# Reading the interface between a minibinder and the kibra C2 domain

A proline, its side chain closed into a rigid ring, sits at the end of a strand in the C2 domain of protein kibra from Drosophila yakuba. Around it, this target offers nonpolar side chains, backbone groups available for hydrogen bonds and a few charged residues. We compare variants of a 71-residue helical minibinder against this site. All structures and binding effects here are computed rather than measured, and they may be mistaken.

Target sequence: ELAQVQIGLKYLKQEGVLVVSLERANNLLALWTASADNSQVYLRAALLPNSLTSIRTKALGDFQKPVFNDTFAVPITLDKLLTKSLQVTVVTMTGQKEEIIGTVQISMAEFNPEDSTLKWY

Starting binder: SAIIEEAYRIATVVALLLGVDPKVIEDFRREAARIGEGYARPPASREEGEEMIFGAANDFLQLFKDRQAAQ

Folding the sequences together gives this model.
Amino acid sequence: ELAQVQIGLKYLKQEGVLVVSLERANNLLALWTASADNSQVYLRAALLPNSLTSIRTKALGDFQKPVFNDTFAVPITLDKLLTKSLQVTVVTMTGQKEEIIGTVQISMAEFNPEDSTLKWY
Amino acid sequence: SAIIEEAYRIATVVALLLGVDPKVIEDFRREAARIGEGYARPPASREEGEEMIFGAANDFLQLFKDRQAAQ
Repeated sequence: ELAQVQIGLKYLKQEGVLVVSLERANNLLALWTASADNSQVYLRAALLPNSLTSIRTKALGDFQKPVFNDTFAVPITLDKLLTKSLQVTVVTMTGQKEEIIGTVQISMAEFNPEDSTLKWY
Repeated sequence: SAIIEEAYRIATVVALLLGVDPKVIEDFRREAARIGEGYARPPASREEGEEMIFGAANDFLQLFKDRQAAQ
């Protein structure tokens, strides 16, 4: 089975805000060869290039079907947004050690600000 | 400050979209003002101001979501 992450995107035109929802994931062990015992996983998101800041979900111990349901506000003009890509990174935590085990890049160049989307990647 | 007022406004709009009880948002109005005192310095650049708004807005949003879940 393929590892997947579910990401929601909605743009609030009046406010100039991209709403990013990092909802859940499936089968993240497919990305990782180490033992998951005593480890947690979270998602990190940033708009590239020149990310202002990154956002991250809470960390969970479920690598099979974690449910984050975390939503973030990114103030950004539409013109700027269309020049960016949303990079979502899967990060594991074992004690103090962190490891990146997967990435998804979503180009915003053809983003339709009138559509609200919720998709698996 | 203007930065904190904008951050609170953004966080409020997104929180309401997510179904957060408006009472929860209003309960944190005083806390938002207190956080605003910590941002008393003007930003050194436009980019720093944008970063401050981004960070504060998501801090407020997280506070609203945490309080909602605790109820």

On binder helix 1, I10 rests against target V17 and P75, the proline, while V13, V14, L17 and L18 extend the contact. On helix 3, E51 and F54 lie against the target, and N58 and K65 hydrogen-bond to its backbone. Edits always refer to the binder. Each design is made from, and compared with, the best one so far, called the reference.

## Design 1: V13Y and L61Q

V13 on helix 1 rests against target E15, and L61 on helix 3 grazes target T71, F72 and A73. True or false: V13Y with L61Q costs the binder some binding.

Result: True, and the predicted loss is large. The binder has no reliable placement, so new contacts cannot be read. Tyrosine's bulk or glutamine's polarity could be responsible.

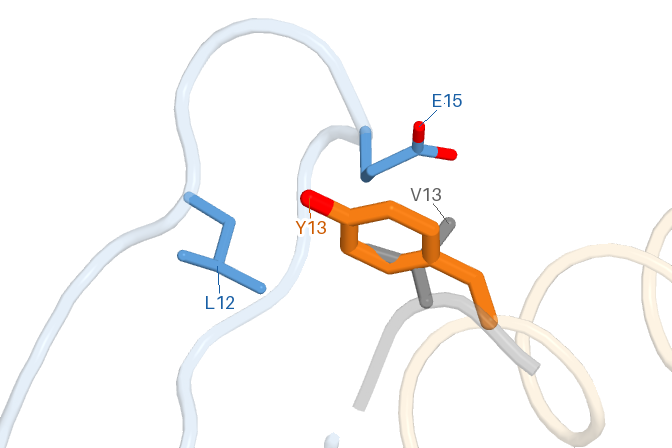
V13Y beside target L12 and E15, with the old side chain gray, the new one orange and target residues blue. These views use one predicted model apiece and draw its polar contacts as dashes; some don't hold up in repeat predictions, and the text doesn't count them.

## Design 2: V13H

Here only the valine against target E15 changes. Should V13H be considered a downgrade from the reference?

Result: Yes, a steep predicted downgrade, again without a trustworthy pose. An edit at position 13 is enough by itself, which suggests that a ring fits poorly in place of compact valine.

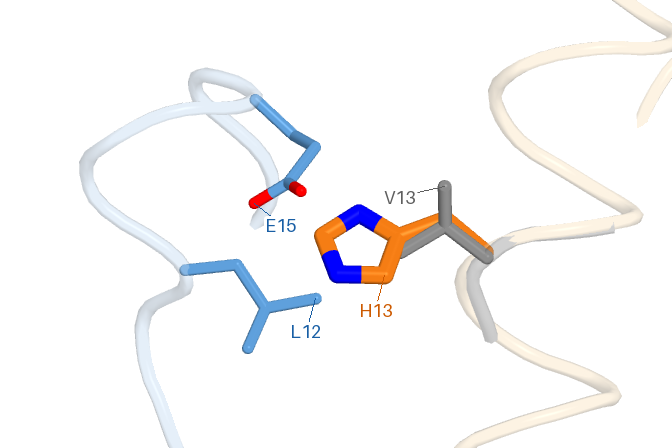
V13H laid onto the reference's pose, near target L12 and E15.

## Design 3: V14W

V14 on helix 1 makes a nonpolar contact with target V19. After V14W, how well does the binder bind?

Result: Less well than the reference, by prediction. Tryptophan reaches target L12, E15, V17 and A73, and the binder shifts. Despite gains elsewhere, binder I10 leaves target V17 and P75, and binder L17 leaves target K10. The large ring probably displaces the helix.

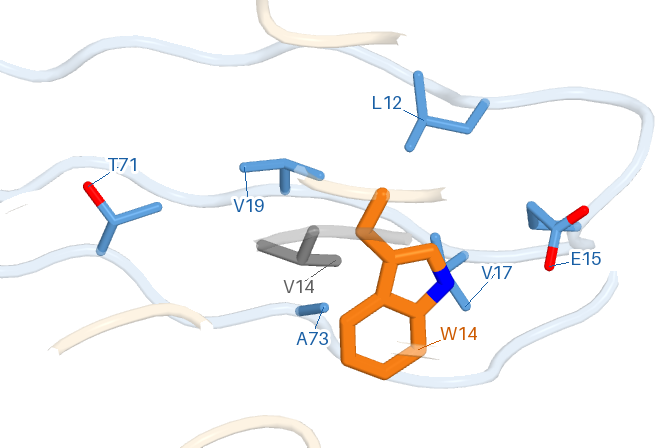
V14W among target L12, E15, V17, V19 and A73.

## Design 4: F54V

F54 on helix 3 spreads across target T53, I55, V74 and P75. With F54V, does the binder become less sticky?

Result: No, it is predicted to be about equally sticky, and the reference stays. Valine keeps target P75 and adds L52, while binder N58 settles against target F72. These contacts may offset the missing ring.

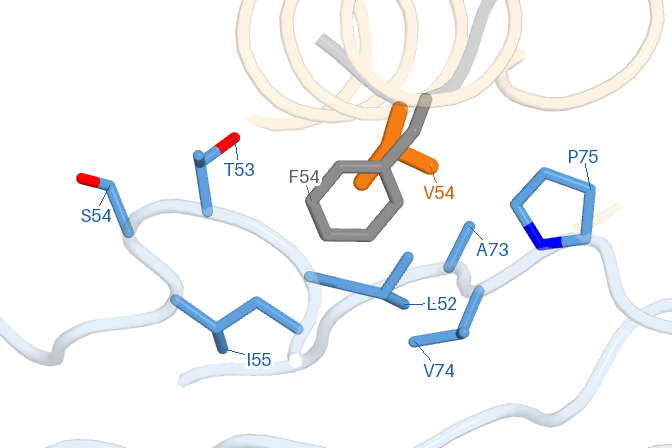
F54V with target L52, T53, I55, V74 and P75.

## Design 5: V14I

Isoleucine adds one carbon to the valine that meets target V19. True or false: V14I weakens binding.

Result: True, predicted binding falls. I14 touches target L12 as well as V19, but the pose moves. Binder R9 gains a salt bridge to target E15, while binder I10 and V13 lose their contacts. As with tryptophan, extra bulk seems to unseat the neighbors.

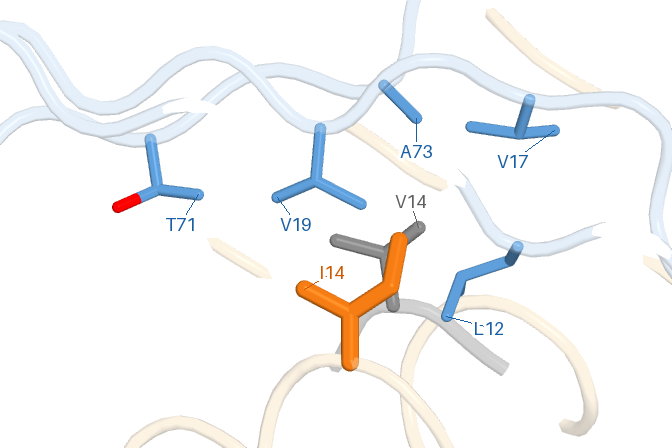
V14I near target L12, V17 and V19.

## Design 6: L17R and L61S

L17 on helix 1 lies along target K10, and L61 skims the target strand from T71 to A73. Is L17R with L61S a step down?

Result: Yes, a long step down in predicted binding, with no dependable pose. Arginine may repel the positive K10, and serine removes nonpolar surface, but the two effects cannot be separated.

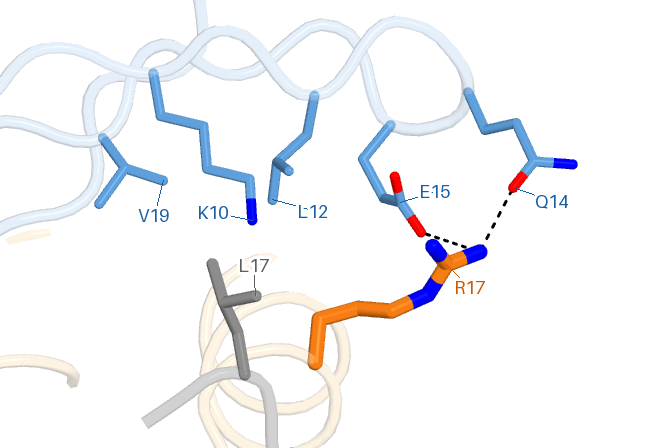
L17R near target K10, L12 and E15.

## Design 7: V14F and L18T

V14 touches target V19, and L18, one helical turn along, touches target T71. How well does the binder hold after V14F and L18T?

Result: Far less well, according to the prediction, and its placement is uncertain. Phenylalanine fits the pattern of unwelcome bulk at position 14, though threonine, shorter than leucine and less suited to helices, may contribute.

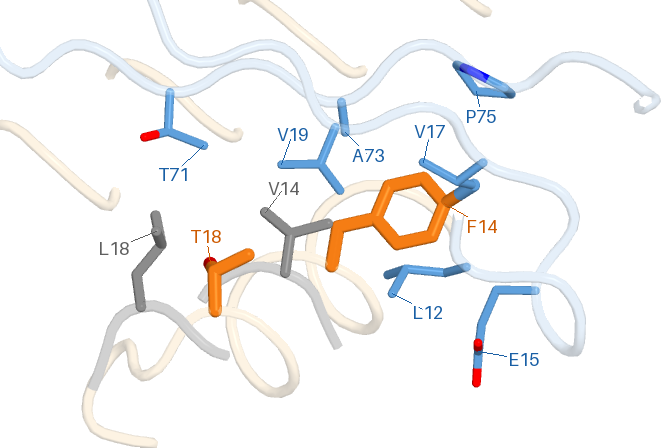
V14F and L18T facing target L12, V17, V19 and T71.

## Design 8: I53L

I53 on helix 3 only brushes target P75. Does I53L make the binder less sticky?

Result: No, it is predicted to be stickier, and this design becomes the reference. L53 now sits against the proline ring. Leucine has the same atoms as isoleucine but branches farther from the backbone, which probably improves the fit and also suits a helix.

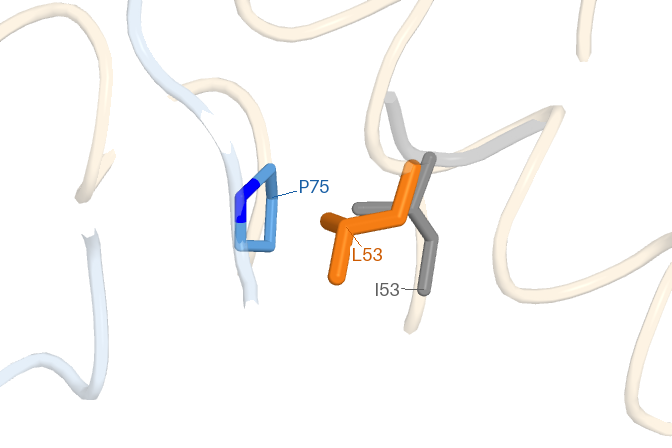
I53L beside target P75.

## Design 9: L53F

The reference's L53 rests on target P75. True or false: L53F gives up some binding.

Result: True, a great deal of predicted binding is lost. F53 still meets P75, and binder K65 gains a hydrogen bond to the target N69 backbone. However, binder I10 loses target P75 and binder V13 loses target E15, so the larger ring may crowd helix 1 away.

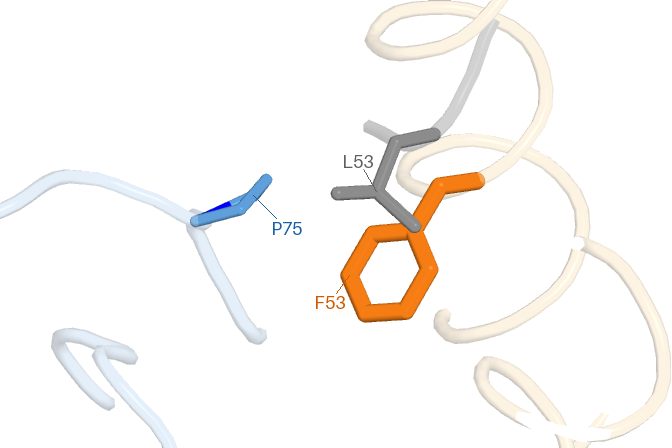
L53F beside target P75.

## Design 10: L61V

L61 makes only glancing contact with target T71, F72 and A73. Should L61V count as a downgrade?

Result: Yes, a predicted downgrade. Valine grazes only T71, and binder V14 loses target V19, although binder K65 adds a hydrogen bond to the target N69 backbone. Leucine's reach or helix preference may matter more than its light contacts suggest.

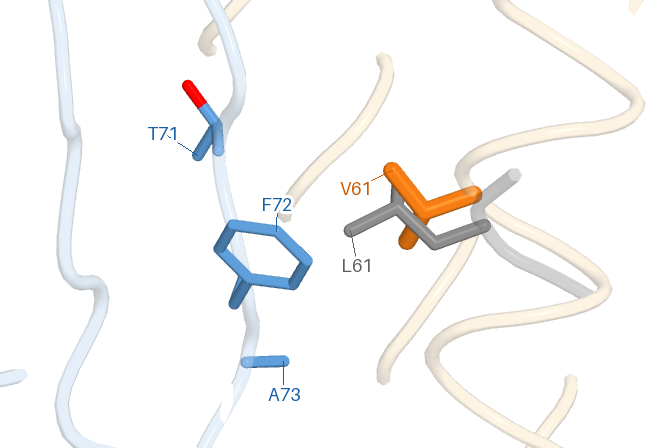
L61V opposite target T71, F72 and A73.

## Design 11: F28S

F28 on helix 2 has no lasting contact with the target. After F28S, how well does the binder bind?

Result: Better than before, by prediction, so F28S joins I53L in the reference. Serine makes no lasting target contact either, and the contacts do not explain the gain. A change in how the binder's helices settle together is one possibility.

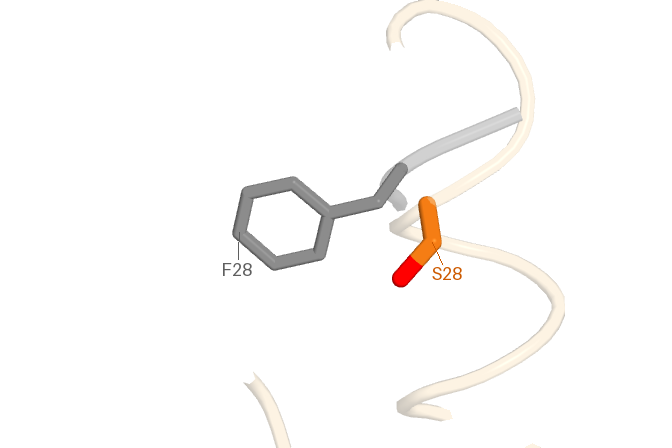
F28S, with no target residue close enough to draw.

## Design 12: A2E

A2, at the start of helix 1, does not steadily touch the target. With A2E, is the binder less sticky?

Result: No, its modelled stickiness is about the same, and the edit is not kept. Glutamate also finds no steady partner, so its charge probably faces water.

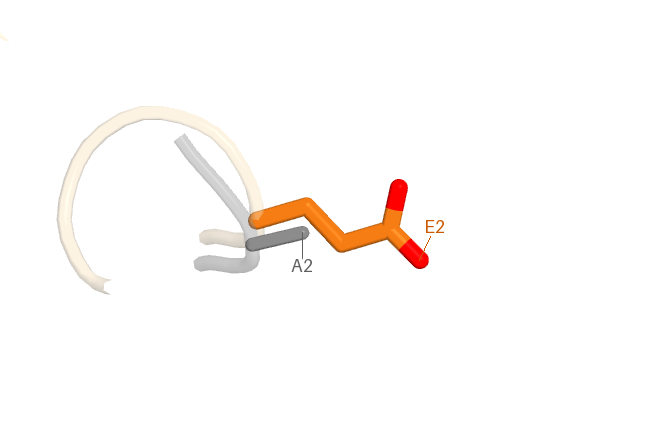
A2E, with no target residue within drawing range.

## Design 13: L61P

L61 sits within helix 3, lightly touching target T71 through A73. True or false: L61P costs binding.

Result: True, predicted binding drops sharply, and no reliable pose emerges. Proline lacks the backbone hydrogen that a helix needs, so it probably distorts the segment carrying binder N58 and K65.

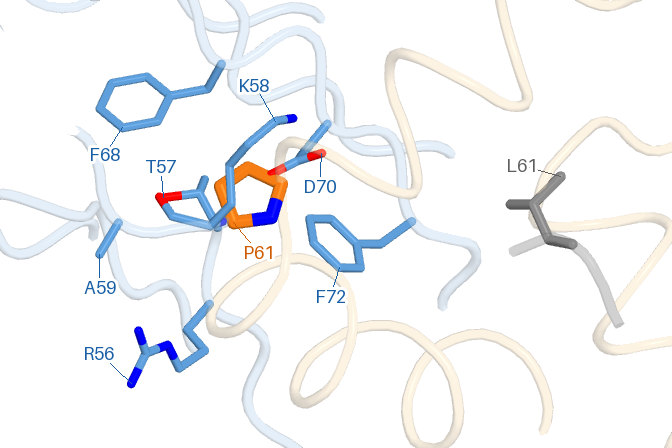
L61P laid onto the reference's pose, with target residues including F68, D70 and F72.

## Design 14: N58L

N58 on helix 3 hydrogen-bonds to the backbone of target A73. Is N58L a downgrade from the reference?

Result: Yes, a severe one in the prediction. Leucine lies against target I55 and F72, but its side chain cannot make the hydrogen bond, and binder E47 loses its contact with target L52. Nonpolar packing appears a poor substitute for a polar partner to this backbone.

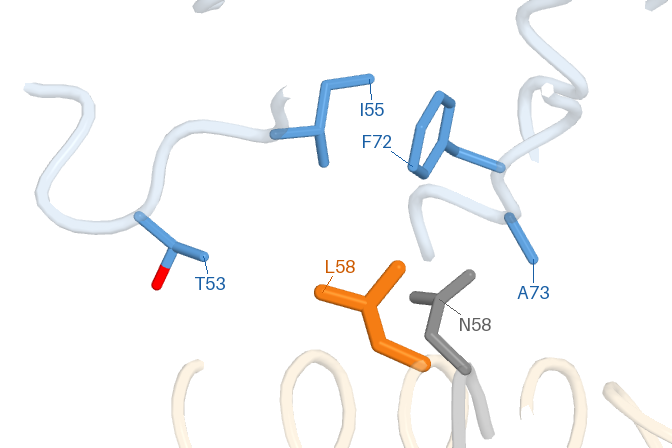
N58L among target T53, I55, F72 and A73.

## Design 15: L18G and F54A

In the reference, L18 meets target T71, and F54 covers target T53, V74 and P75. How well does the binder bind after L18G and F54A?

Result: It is expected to bind less well. G18 loses T71, and A54 keeps T53 and P75 but not V74, while binder L17 gains target L12. Reduced packing or glycine's flexibility could explain the decline, and neither edit is isolated.

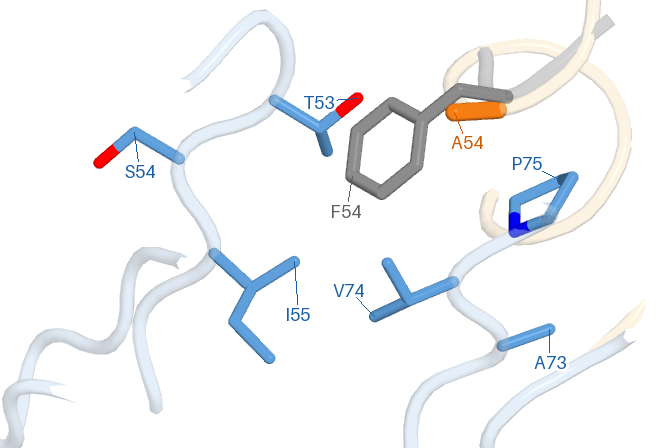
F54A with target T53, I55, V74 and P75.

## Design 16: V13N and L61I

V13 leans on target E15, and L61 brushes target T71, F72 and A73. Do V13N and L61I leave the binder less sticky?

Result: Yes, far less sticky as computed. N13 hydrogen-bonds to E15, and I61 grazes T71 and A73. Binder K65 adds hydrogen bonds, but binder L53 comes off target P75. Either edit could be responsible, and the new polar contacts may do little more than replace bonds to water.

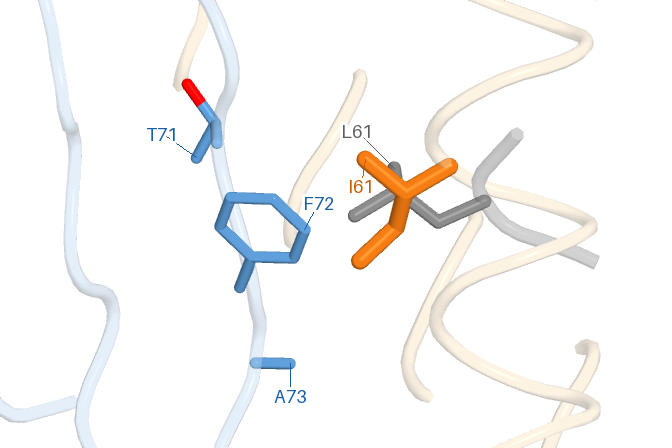
L61I opposite target T71, F72 and A73.

## Design 17: E6R and G55N

E6 on helix 1 just reaches target E15, while G55 on helix 3 has no regular target contact. True or false: E6R with G55N costs binding.

Result: False, predicted binding improves, and both edits enter the reference. R6 hydrogen-bonds to the backbone of target E15, and binder E51 gains contact with target T53. N55 has no steady target partner. Arginine may relieve repulsion between glutamates, and replacing glycine may steady helix 3, but neither can be credited alone.

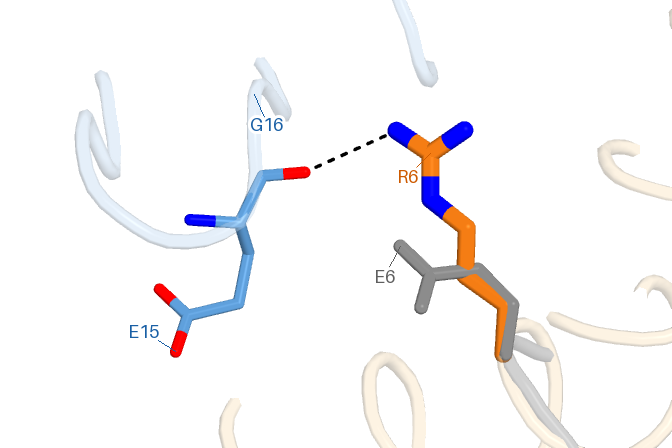
E6R beside target E15 and G16.

## What this target wants from a binder

The best design overall is design 17, which carries E6R, F28S, I53L and G55N and is predicted to bind far better than the start, with a confidently modelled interface.

Final sequence: SAIIERAYRIATVVALLLGVDPKVIEDSRREAARIGEGYARPPASREEGEEMLFNAANDFLQLFKDRQAAQ

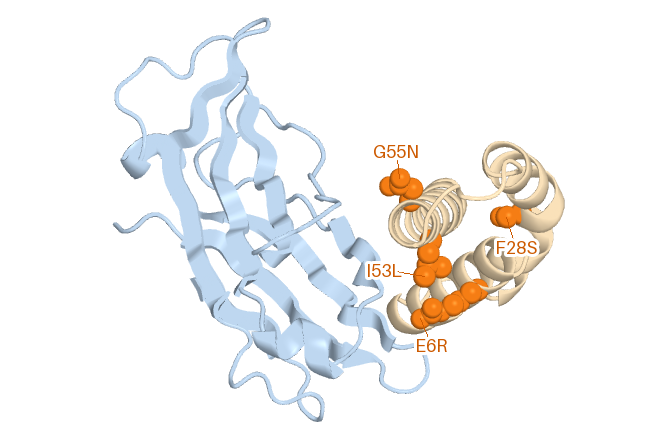
The final complex, with the target pale blue, the binder pale orange and side chains that differ from the start as orange spheres.

On binder helix 1, the predictions favor a nonpolar face: I10 against target V17, V13 against E15, V14 against V19, L17 against K10 and L18 against T71. Compact valines are preferred at positions 13 and 14. Arginine at position 6 adds a bond to the target backbone, though it is tested only together with G55N.

On helix 3, they favor leucine at position 53 against target P75, leucine at 61 against target F72, and asparagine at 58 bonding to the target A73 backbone. Binder K65 bonds to the target T71 backbone, and binder E47 and E51 meet the target loop at L52 and T53, though no edit tests these roles. Binder F54 covers the patch around target V74 and P75, where valine does about as well. Away from the interface, serine is favored over phenylalanine at position 28.

The predictions argue against rings at binder positions 13 and 53, extra bulk at 14, valine or proline at 61, and trading the hydrogen bond at 58 for nonpolar contact. They tend to favor edits that keep both helices seated on the target.